Shaping a minibinder against a Brevibacillus DUF2007 protein

Our target is a DUF2007 domain-containing protein from Brevibacillus, and the sequence we are working with may be just one domain of it.

Target sequence: MLENKSVYYVTSWDDAAVYTRALEAMNIPHAVESPGSPLDLSEGQLAIVLPHLPARTHSKVRELFQGEGERYPD

The site is a mostly helical surface, formed by two stretches of the chain, where nonpolar side chains lie among charged ones. Facing it is a minibinder of 85 residues.

Starting binder: QILRYVRRLARVFRRLRRKYGGESERIRRLLHILQIALDNFEEEDYEDSEEAREAMRSLFEVLMEIAKDAGGKNPEEFLDLFFED

This is the structural model for those sequences.
């Protein structure tokens, strides 16, 4: 279970598999969440959730997803 | 050794990018993802560990999925390239 959730990225199921393998290879903690509470996702979407990360690691995540992501709701 | 494995992955990746890099938006996105992961390995000091080796095997599996998806071409070509010295 992931602690200190900070940001998330919405992606397709197929792309999520590749993102998660890359994150695993980079030793970056993450979780995958399906549609439901607390995230309001559509069918066919998954969220890749990341905890608060050091600035250097966060930069790698931004590069990987080519974007900032969304703030994870409290 | 882990460094030899990284070099082999980079070799296969470059061939895939050259051959399939412009084929589709999905392939471009997948190759970008792998580029970031490979760059991370080149930047970090490696410790040869079972965790690092498993990570590299996982990346190789993604490379093979891309090769399979990109053109239906025989993935054996990329296996041969990977093991070529």
């Amino acid at each position: 279970m992931l602690e200190n959730k900070s940001v998330y990225y919405v992606t397709s199921w197929d792309d999520a598999a590749v993102y998660t393998r890359a994150l695993e290879a980079m030793n970056i903690p993450h979780a995958v969440e399906s549609p439901g509470s607390p995230l309001d996702l559509s069918e066919g979407q998954l969220a890749i959730v990341l905890p608060h990360l050091p600035a250097r690691t966060h930069s790698k995540v931004r590069e990987l997803f080519q974007g900032e992501g969304e703030r994870y709701p409290d | 050794q882990i460094l030899r494995y990284v070099r082999r992955l980079a070799r296969v990746f470059r061939r895939l990018r050259r051959k399939y890099g412009g084929e589709s938006e999905r392939i471009r996105r997948l190759l970008h993802i792998l580029q970031i992961a490979l760059d991370n390995f080149e930047e970090e000091d490696y410790e040869d560990s079972e965790e690092a080796r498993e990570a590299m095997r996982s990346l190789f599996e993604v490379l093979m999925e891309i090769a399979k998806d990109a053109g239906g071409k025989n993935p054996e070509e990329f296996l041969d390239l990977f093991f070529e010295d």

At the outset, the binder's second helix lies across the target's Val18, Tyr19, Met26 and Leu64, with polar contacts to Asp15, Lys60 and Glu63. The loop after that helix reaches the target's Arg56 and Lys60, and the third helix meets its Val18, Arg21 and Ala25.

Nothing here is measured: the structures are predicted, and each effect on binding is a computational judgment of the modelled interface. We compare each mutant with the parent sequence, meaning the best design up to that point.

Mutant 1. We begin with H32N, in the binder's second helix, and computed binding goes down. His32 hydrogen-bonds to the backbone of the target's Glu63 and rests against its Gln66. Asparagine loses that bond and only grazes Gln66, presumably because it lacks the ring's reach and surface. A few nonpolar contacts shift elsewhere too, and we keep histidine.

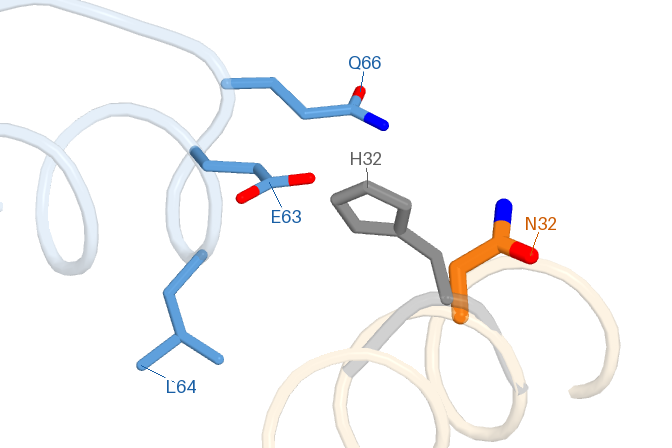
H32N near the target's Glu63, Leu64 and Gln66, with the old side chain in gray, the new one in orange and target residues in blue. In every panel, a dashed line is a polar contact in that particular model; a bond that most other predictions lack is treated as absent in the text.

Mutant 2. With I33W, one position along, the modelled interface deteriorates sharply. The binder's Ile33 nestles against the target's Val18, Tyr19 and Leu64, bridging both stretches of the site. With tryptophan, the binder cannot be placed reliably at all. The likely reason is that the double ring is too bulky for a space that suits isoleucine.

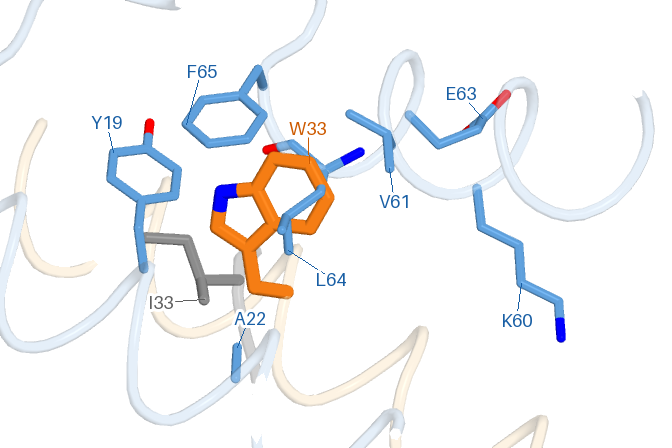
I33W laid onto the parent's pose, among target residues including Tyr19, Ala22, Lys60 and Leu64.

Mutant 3. L30V, earlier in the second helix, is computed to be favorable. Leucine and valine both lie against the target's Val18, but two contacts appear elsewhere: the binder's Ala37 meets the target's Ala22, and the binder's Tyr46 hydrogen-bonds to the backbone of the target's Met26. Perhaps the shorter side chain lets the binder settle more snugly. This mutant becomes the parent sequence.

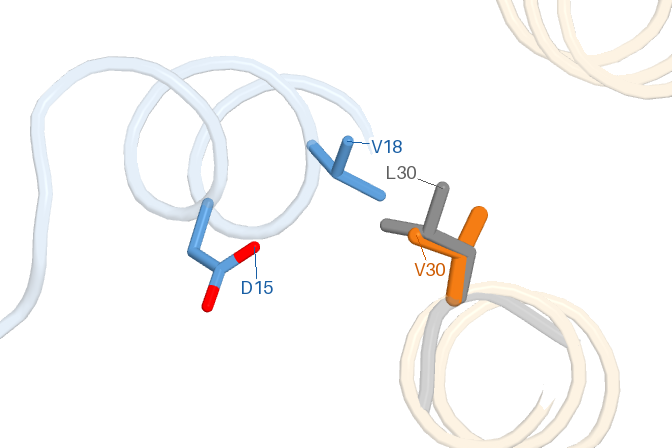
L30V beside the target's Asp15 and Val18.

Mutant 4. Next comes N40E, late in the second helix, and predicted affinity decreases steeply. The binder's Asn40 touches the target's Met26 and hydrogen-bonds to its Lys60. You might expect glutamate to pair with that lysine, yet no dependable binding arrangement emerges. A longer, charged side chain may be hard to accommodate against the methionine.

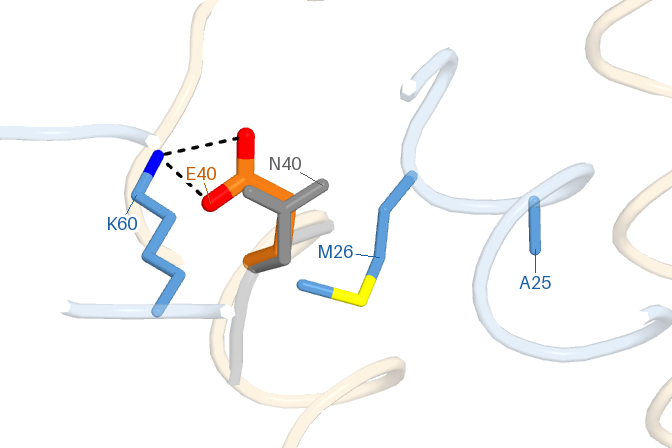
N40E with the target's Ala25, Met26 and Lys60.

Mutant 5. We return to H32N, now alongside Val30, and the modelled interaction gets much weaker. Asparagine holds no lasting contact with the target, so the links to Glu63 and Gln66 both go. The binder's Ile36 also comes away from the target's Met26, as it does in the first mutant.

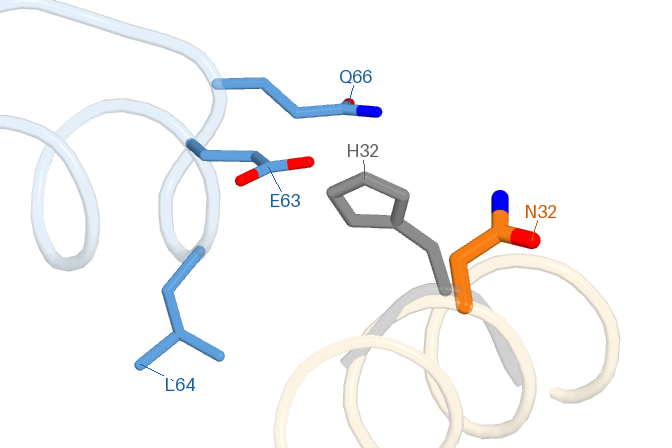
H32N in the Val30 background, with the target's Glu63, Leu64 and Gln66.

Mutant 6. In the third helix, L59A is computed to be strongly unfavorable. The binder's Leu59 covers the target's Ala25, and with alanine in its place the position of the binder becomes uncertain. Ala25 offers only a methyl group, so the binder probably has to supply the bulk. The leucine may also help hold the binder's own helices together.

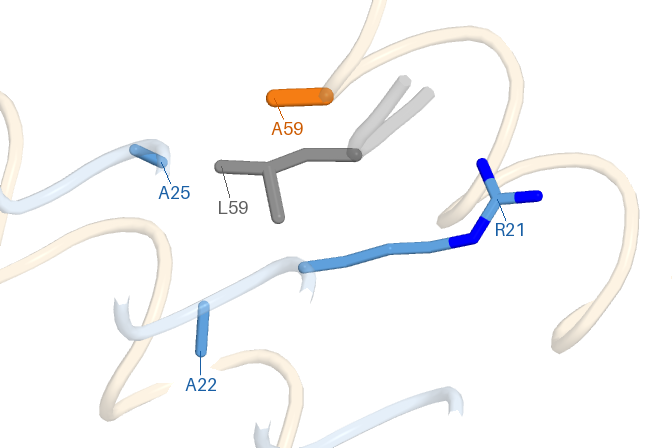
L59A superimposed on the parent's pose, near the target's Arg21, Ala22 and Ala25.

Mutant 7. With H32I, back in the second helix, computed binding goes down a long way. Isoleucine's side chain cannot replace histidine's hydrogen bond to the target's Glu63 backbone, and the prediction settles on no convincing complex. Taken with the asparagine results, this suggests that the position needs both a hydrogen-bond donor and a shape that can deliver it.

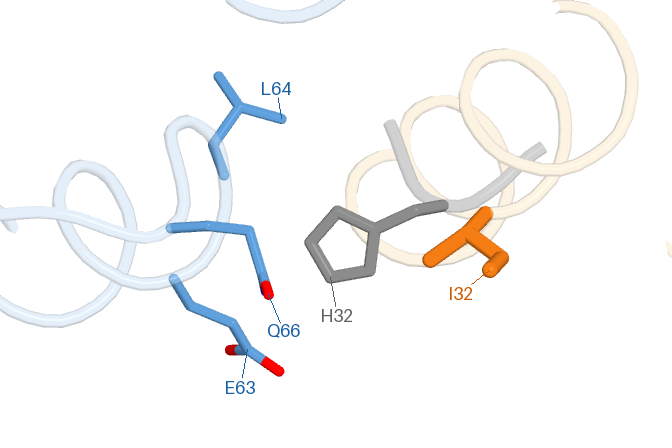
H32I facing the target's Glu63, Leu64 and Gln66.

Mutant 8. The replacement N40S leaves predicted affinity about where it is. Serine keeps both the contact with the target's Met26 and the hydrogen bond to its Lys60, although the binder's Phe41 slips off the target's Ala25. Compare this with glutamate, and a compact, neutral, polar residue looks like the requirement. With no clear gain, the parent sequence retains Asn40.

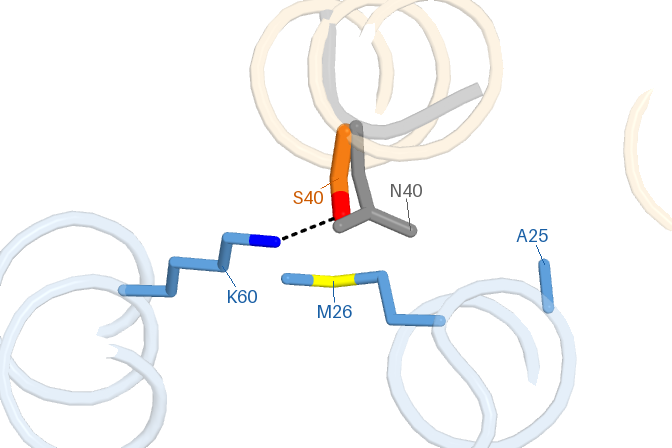
N40S next to the target's Ala25, Met26 and Lys60.

Mutant 9. F41Y adds a hydroxyl near the end of the second helix, and the modelled interface deteriorates. Tyrosine lies against the target's Ala25 as phenylalanine does, and even adds a hydrogen bond to that residue's backbone. The contacts therefore don't explain the decline. Possibly, taking the hydroxyl out of water costs more than the new bond returns.

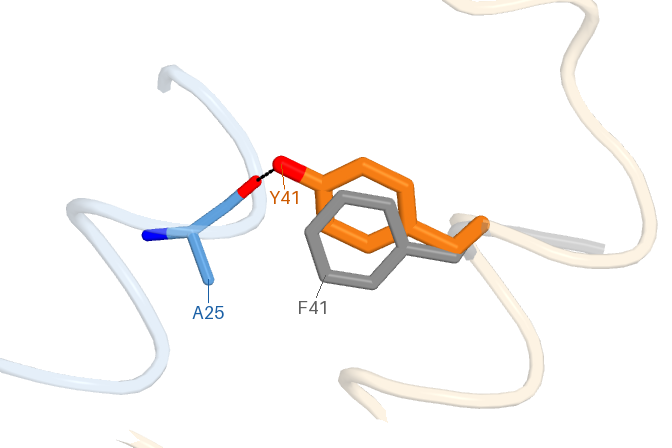
F41Y beside the target's Ala25.

Mutant 10. For I33T, in the middle of the second helix, predicted affinity decreases greatly. Threonine still reaches the target's Val18, Tyr19 and Leu64, so the partners are unchanged. But it is smaller than isoleucine and brings a hydroxyl into nonpolar surroundings. Together with the tryptophan result, this suggests that both size and hydrophobic character matter here.

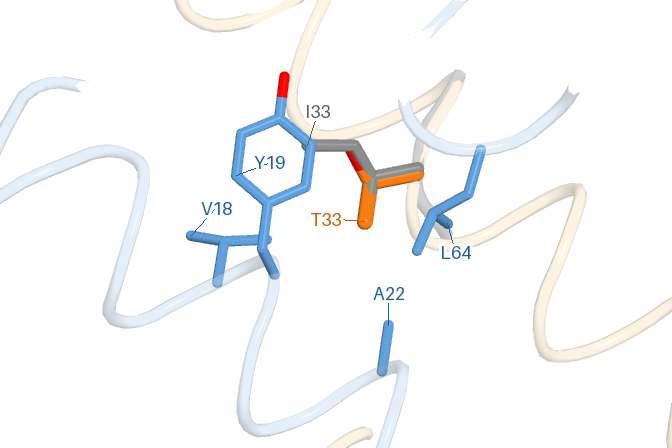
I33T among the target's Val18, Tyr19, Ala22 and Leu64.

Mutant 11. F41L exchanges a ring for a branched chain, and the modelled interaction gets stronger. Leucine keeps the contact with the target's Ala25. Elsewhere, the binder's Arg29 now rests against the target's Asp15, while the binder's Glu61 loses its salt bridge to the target's Arg21. Leucine may simply fit around the small alanine better than either aromatic ring. We carry it forward, so the parent sequence now has Val30 and Leu41.

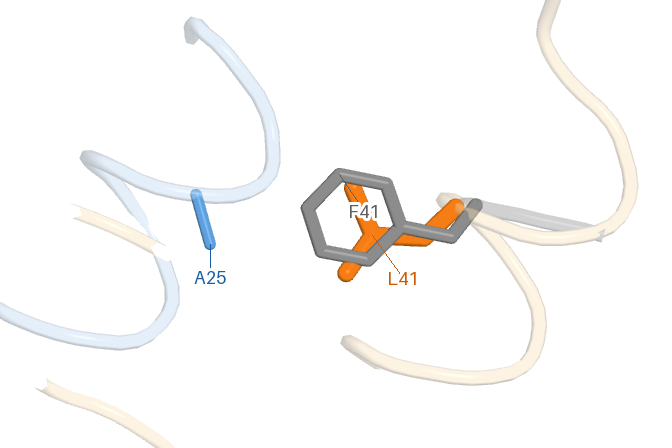
F41L against the target's Ala25.

Mutant 12. E44K, in the loop after the second helix, is computed to be unfavorable. The binder's Glu44 forms salt bridges with the target's Arg56 and Lys60. Lysine gives up both and puts a positive charge close to Lys60. Attraction turning into repulsion is the natural reading, and the glutamate stays.

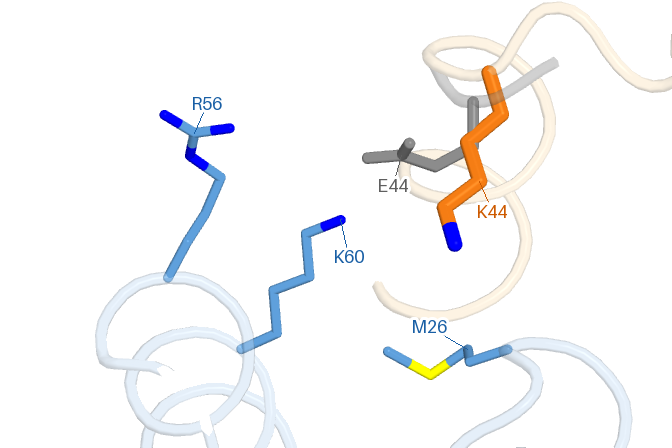
E44K with the target's Met26, Arg56 and Lys60.

Mutant 13. With R57S, in the third helix, computed binding goes down sharply. Neither arginine nor serine makes a consistent contact with the target, and the binder's Glu61 even regains its salt bridge to the target's Arg21. The contacts don't account for this result. Arg57 might support the binder's own fold, since serine is a poorer helix former, but that is conjecture.

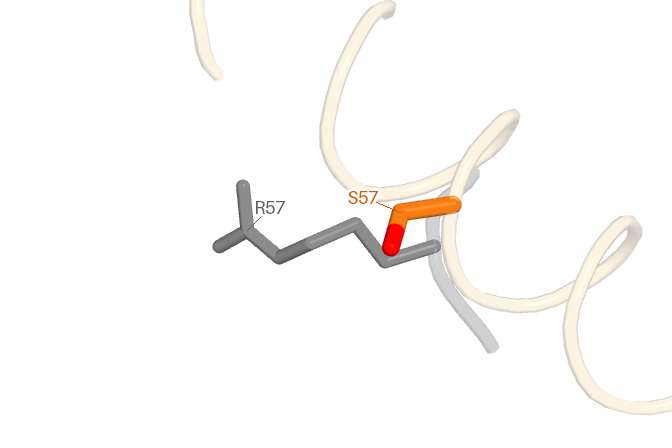
R57S, with no target residue near enough to be drawn.

Mutant 14. Next door, S58A is computed to be roughly neutral. The binder's Ser58 both touches and hydrogen-bonds to the target's Arg21, whereas alanine only touches it. Either that bond contributes little, or alanine's preference for helices makes up for it. The parent sequence keeps serine.

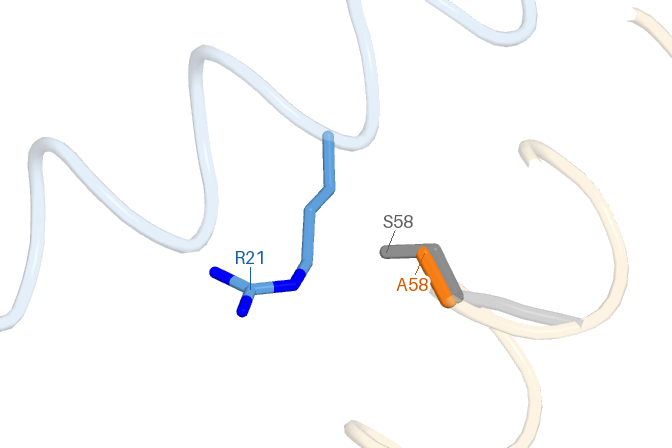
S58A beside the target's Arg21.

Mutant 15. Now H32N is made with both Val30 and Leu41 present, and the modelled interface deteriorates severely. The hydrogen bond to the target's Glu63 backbone disappears, and asparagine merely brushes its Gln66. The binder's Arg29 also stops resting against the target's Asp15. Seeing a loss in three backgrounds makes it likely that the preference belongs to histidine itself.

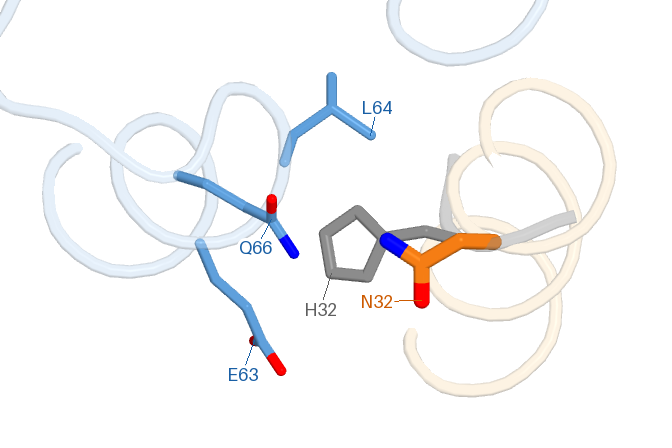
H32N in the Val30 and Leu41 background, near the target's Glu63, Leu64 and Gln66.

Mutant 16. E61D shortens an acidic side chain in the third helix, and computed binding is essentially unchanged. In this parent sequence, Glu61 makes only glancing contact with the target's Arg21, and aspartate does the same. The charge is preserved and there seems little to lose, so we stay with glutamate.

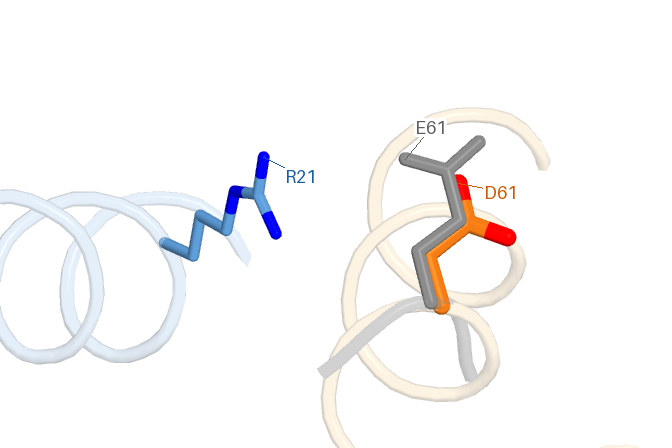
E61D near the target's Arg21.

Mutant 17. With Y46G, in the loop between the second and third helices, the modelled interaction gets weaker. The binder's Tyr46 lies against the target's Met26 and hydrogen-bonds to its backbone, while glycine keeps no hold on the target. The binder's Glu44 also loses its salt bridge to the target's Arg56, which suggests that tyrosine helps position the whole loop.

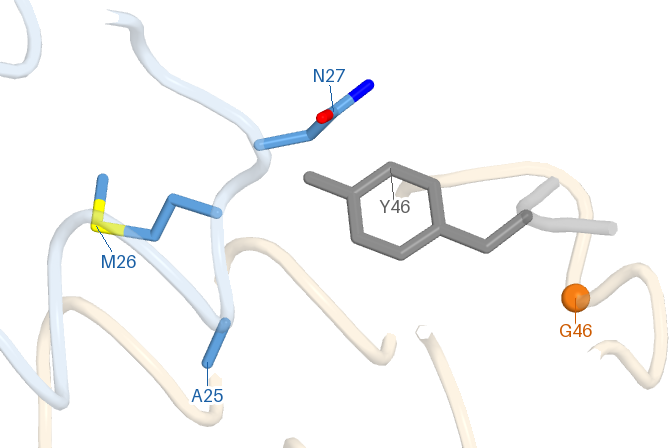
Y46G with the target's Ala25, Met26 and Asn27.

Mutant 18. At the end of the second helix, E43H leaves predicted affinity much the same. The binder's Glu43 forms salt bridges with the target's Arg56 and Lys60, and histidine makes no persistent contact at all. Why so little effect? Perhaps the binder's Glu44, which pairs with the same two residues, is sufficient. The replacement is not adopted.

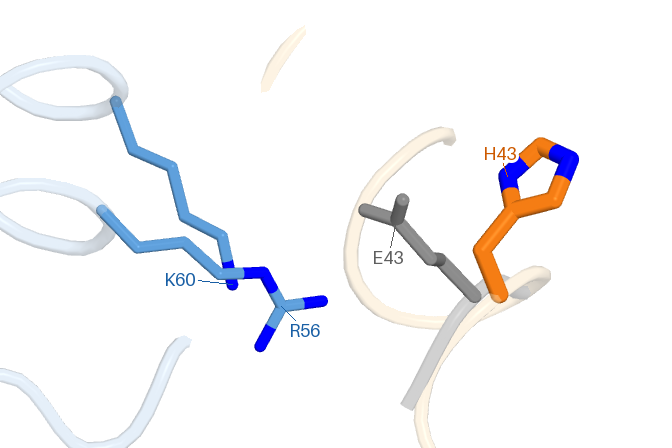
E43H facing the target's Arg56 and Lys60.

Mutant 19. I36P, within the second helix, is computed to be highly unfavorable. The binder's Ile36 sits against the target's Glu63 and Leu64, and with proline no trustworthy complex is predicted. Proline lacks the backbone hydrogen that a helix needs for its internal bonding, so it probably distorts the main binding helix as well as removing isoleucine's surface.

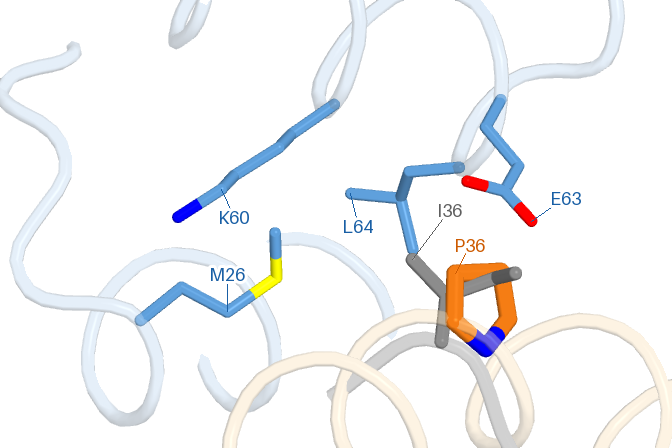
I36P among the target's Met26, Lys60, Glu63 and Leu64.

The best design overall is therefore mutant 11, which carries L30V and F41L. Its computed binding is far better than that of the starting design, and its interface is predicted with confidence.

Final binder: QILRYVRRLARVFRRLRRKYGGESERIRRVLHILQIALDNLEEEDYEDSEEAREAMRSLFEVLMEIAKDAGGKNPEEFLDLFFED

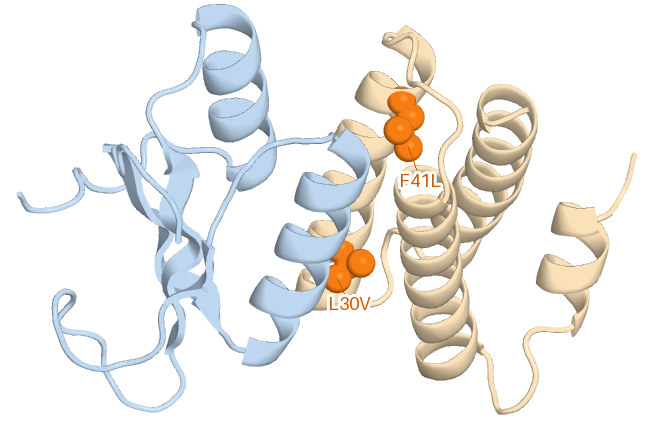
The whole final complex, with the target in pale blue, the binder in pale orange, and the side chains changed by L30V and F41L as orange spheres.

So what does this target want from a binder? The predictions favor a nonpolar helical face with carefully sized side chains. At its center is the binder's Ile33, against the target's Val18, Tyr19 and Leu64, with the binder's Ile36 and Ala37 continuing the surface. Valine is preferred to leucine at binder position 30, and leucine to either aromatic residue tested at 41. From the third helix, the binder's Leu59 joins Leu41 in covering the target's Ala25, and here trimming to alanine is strongly disfavored.

Around that center, the predictions favor histidine at binder position 32, reaching the backbone of the target's Glu63, and a small, neutral, polar residue at 40, either asparagine or serine, for the target's Lys60. In the binder's loop, they favor glutamate at 44, opposite the target's Arg56 and Lys60, and tyrosine at 46, against its Met26. They also favor keeping the binder's Arg57, although it has no regular partner on the target. Binder positions 43, 58 and 61 each tolerate the one replacement tested.

For predicted binding, the things to avoid in the binder are great bulk or polarity at 33, proline at 36, a long acidic side chain at 40, a positive charge at 44 and glycine at 46. Above all, the predictions favor a well-fitted nonpolar center on intact helices, with the polar contacts at 32, 40, 44 and 46 preserved around it.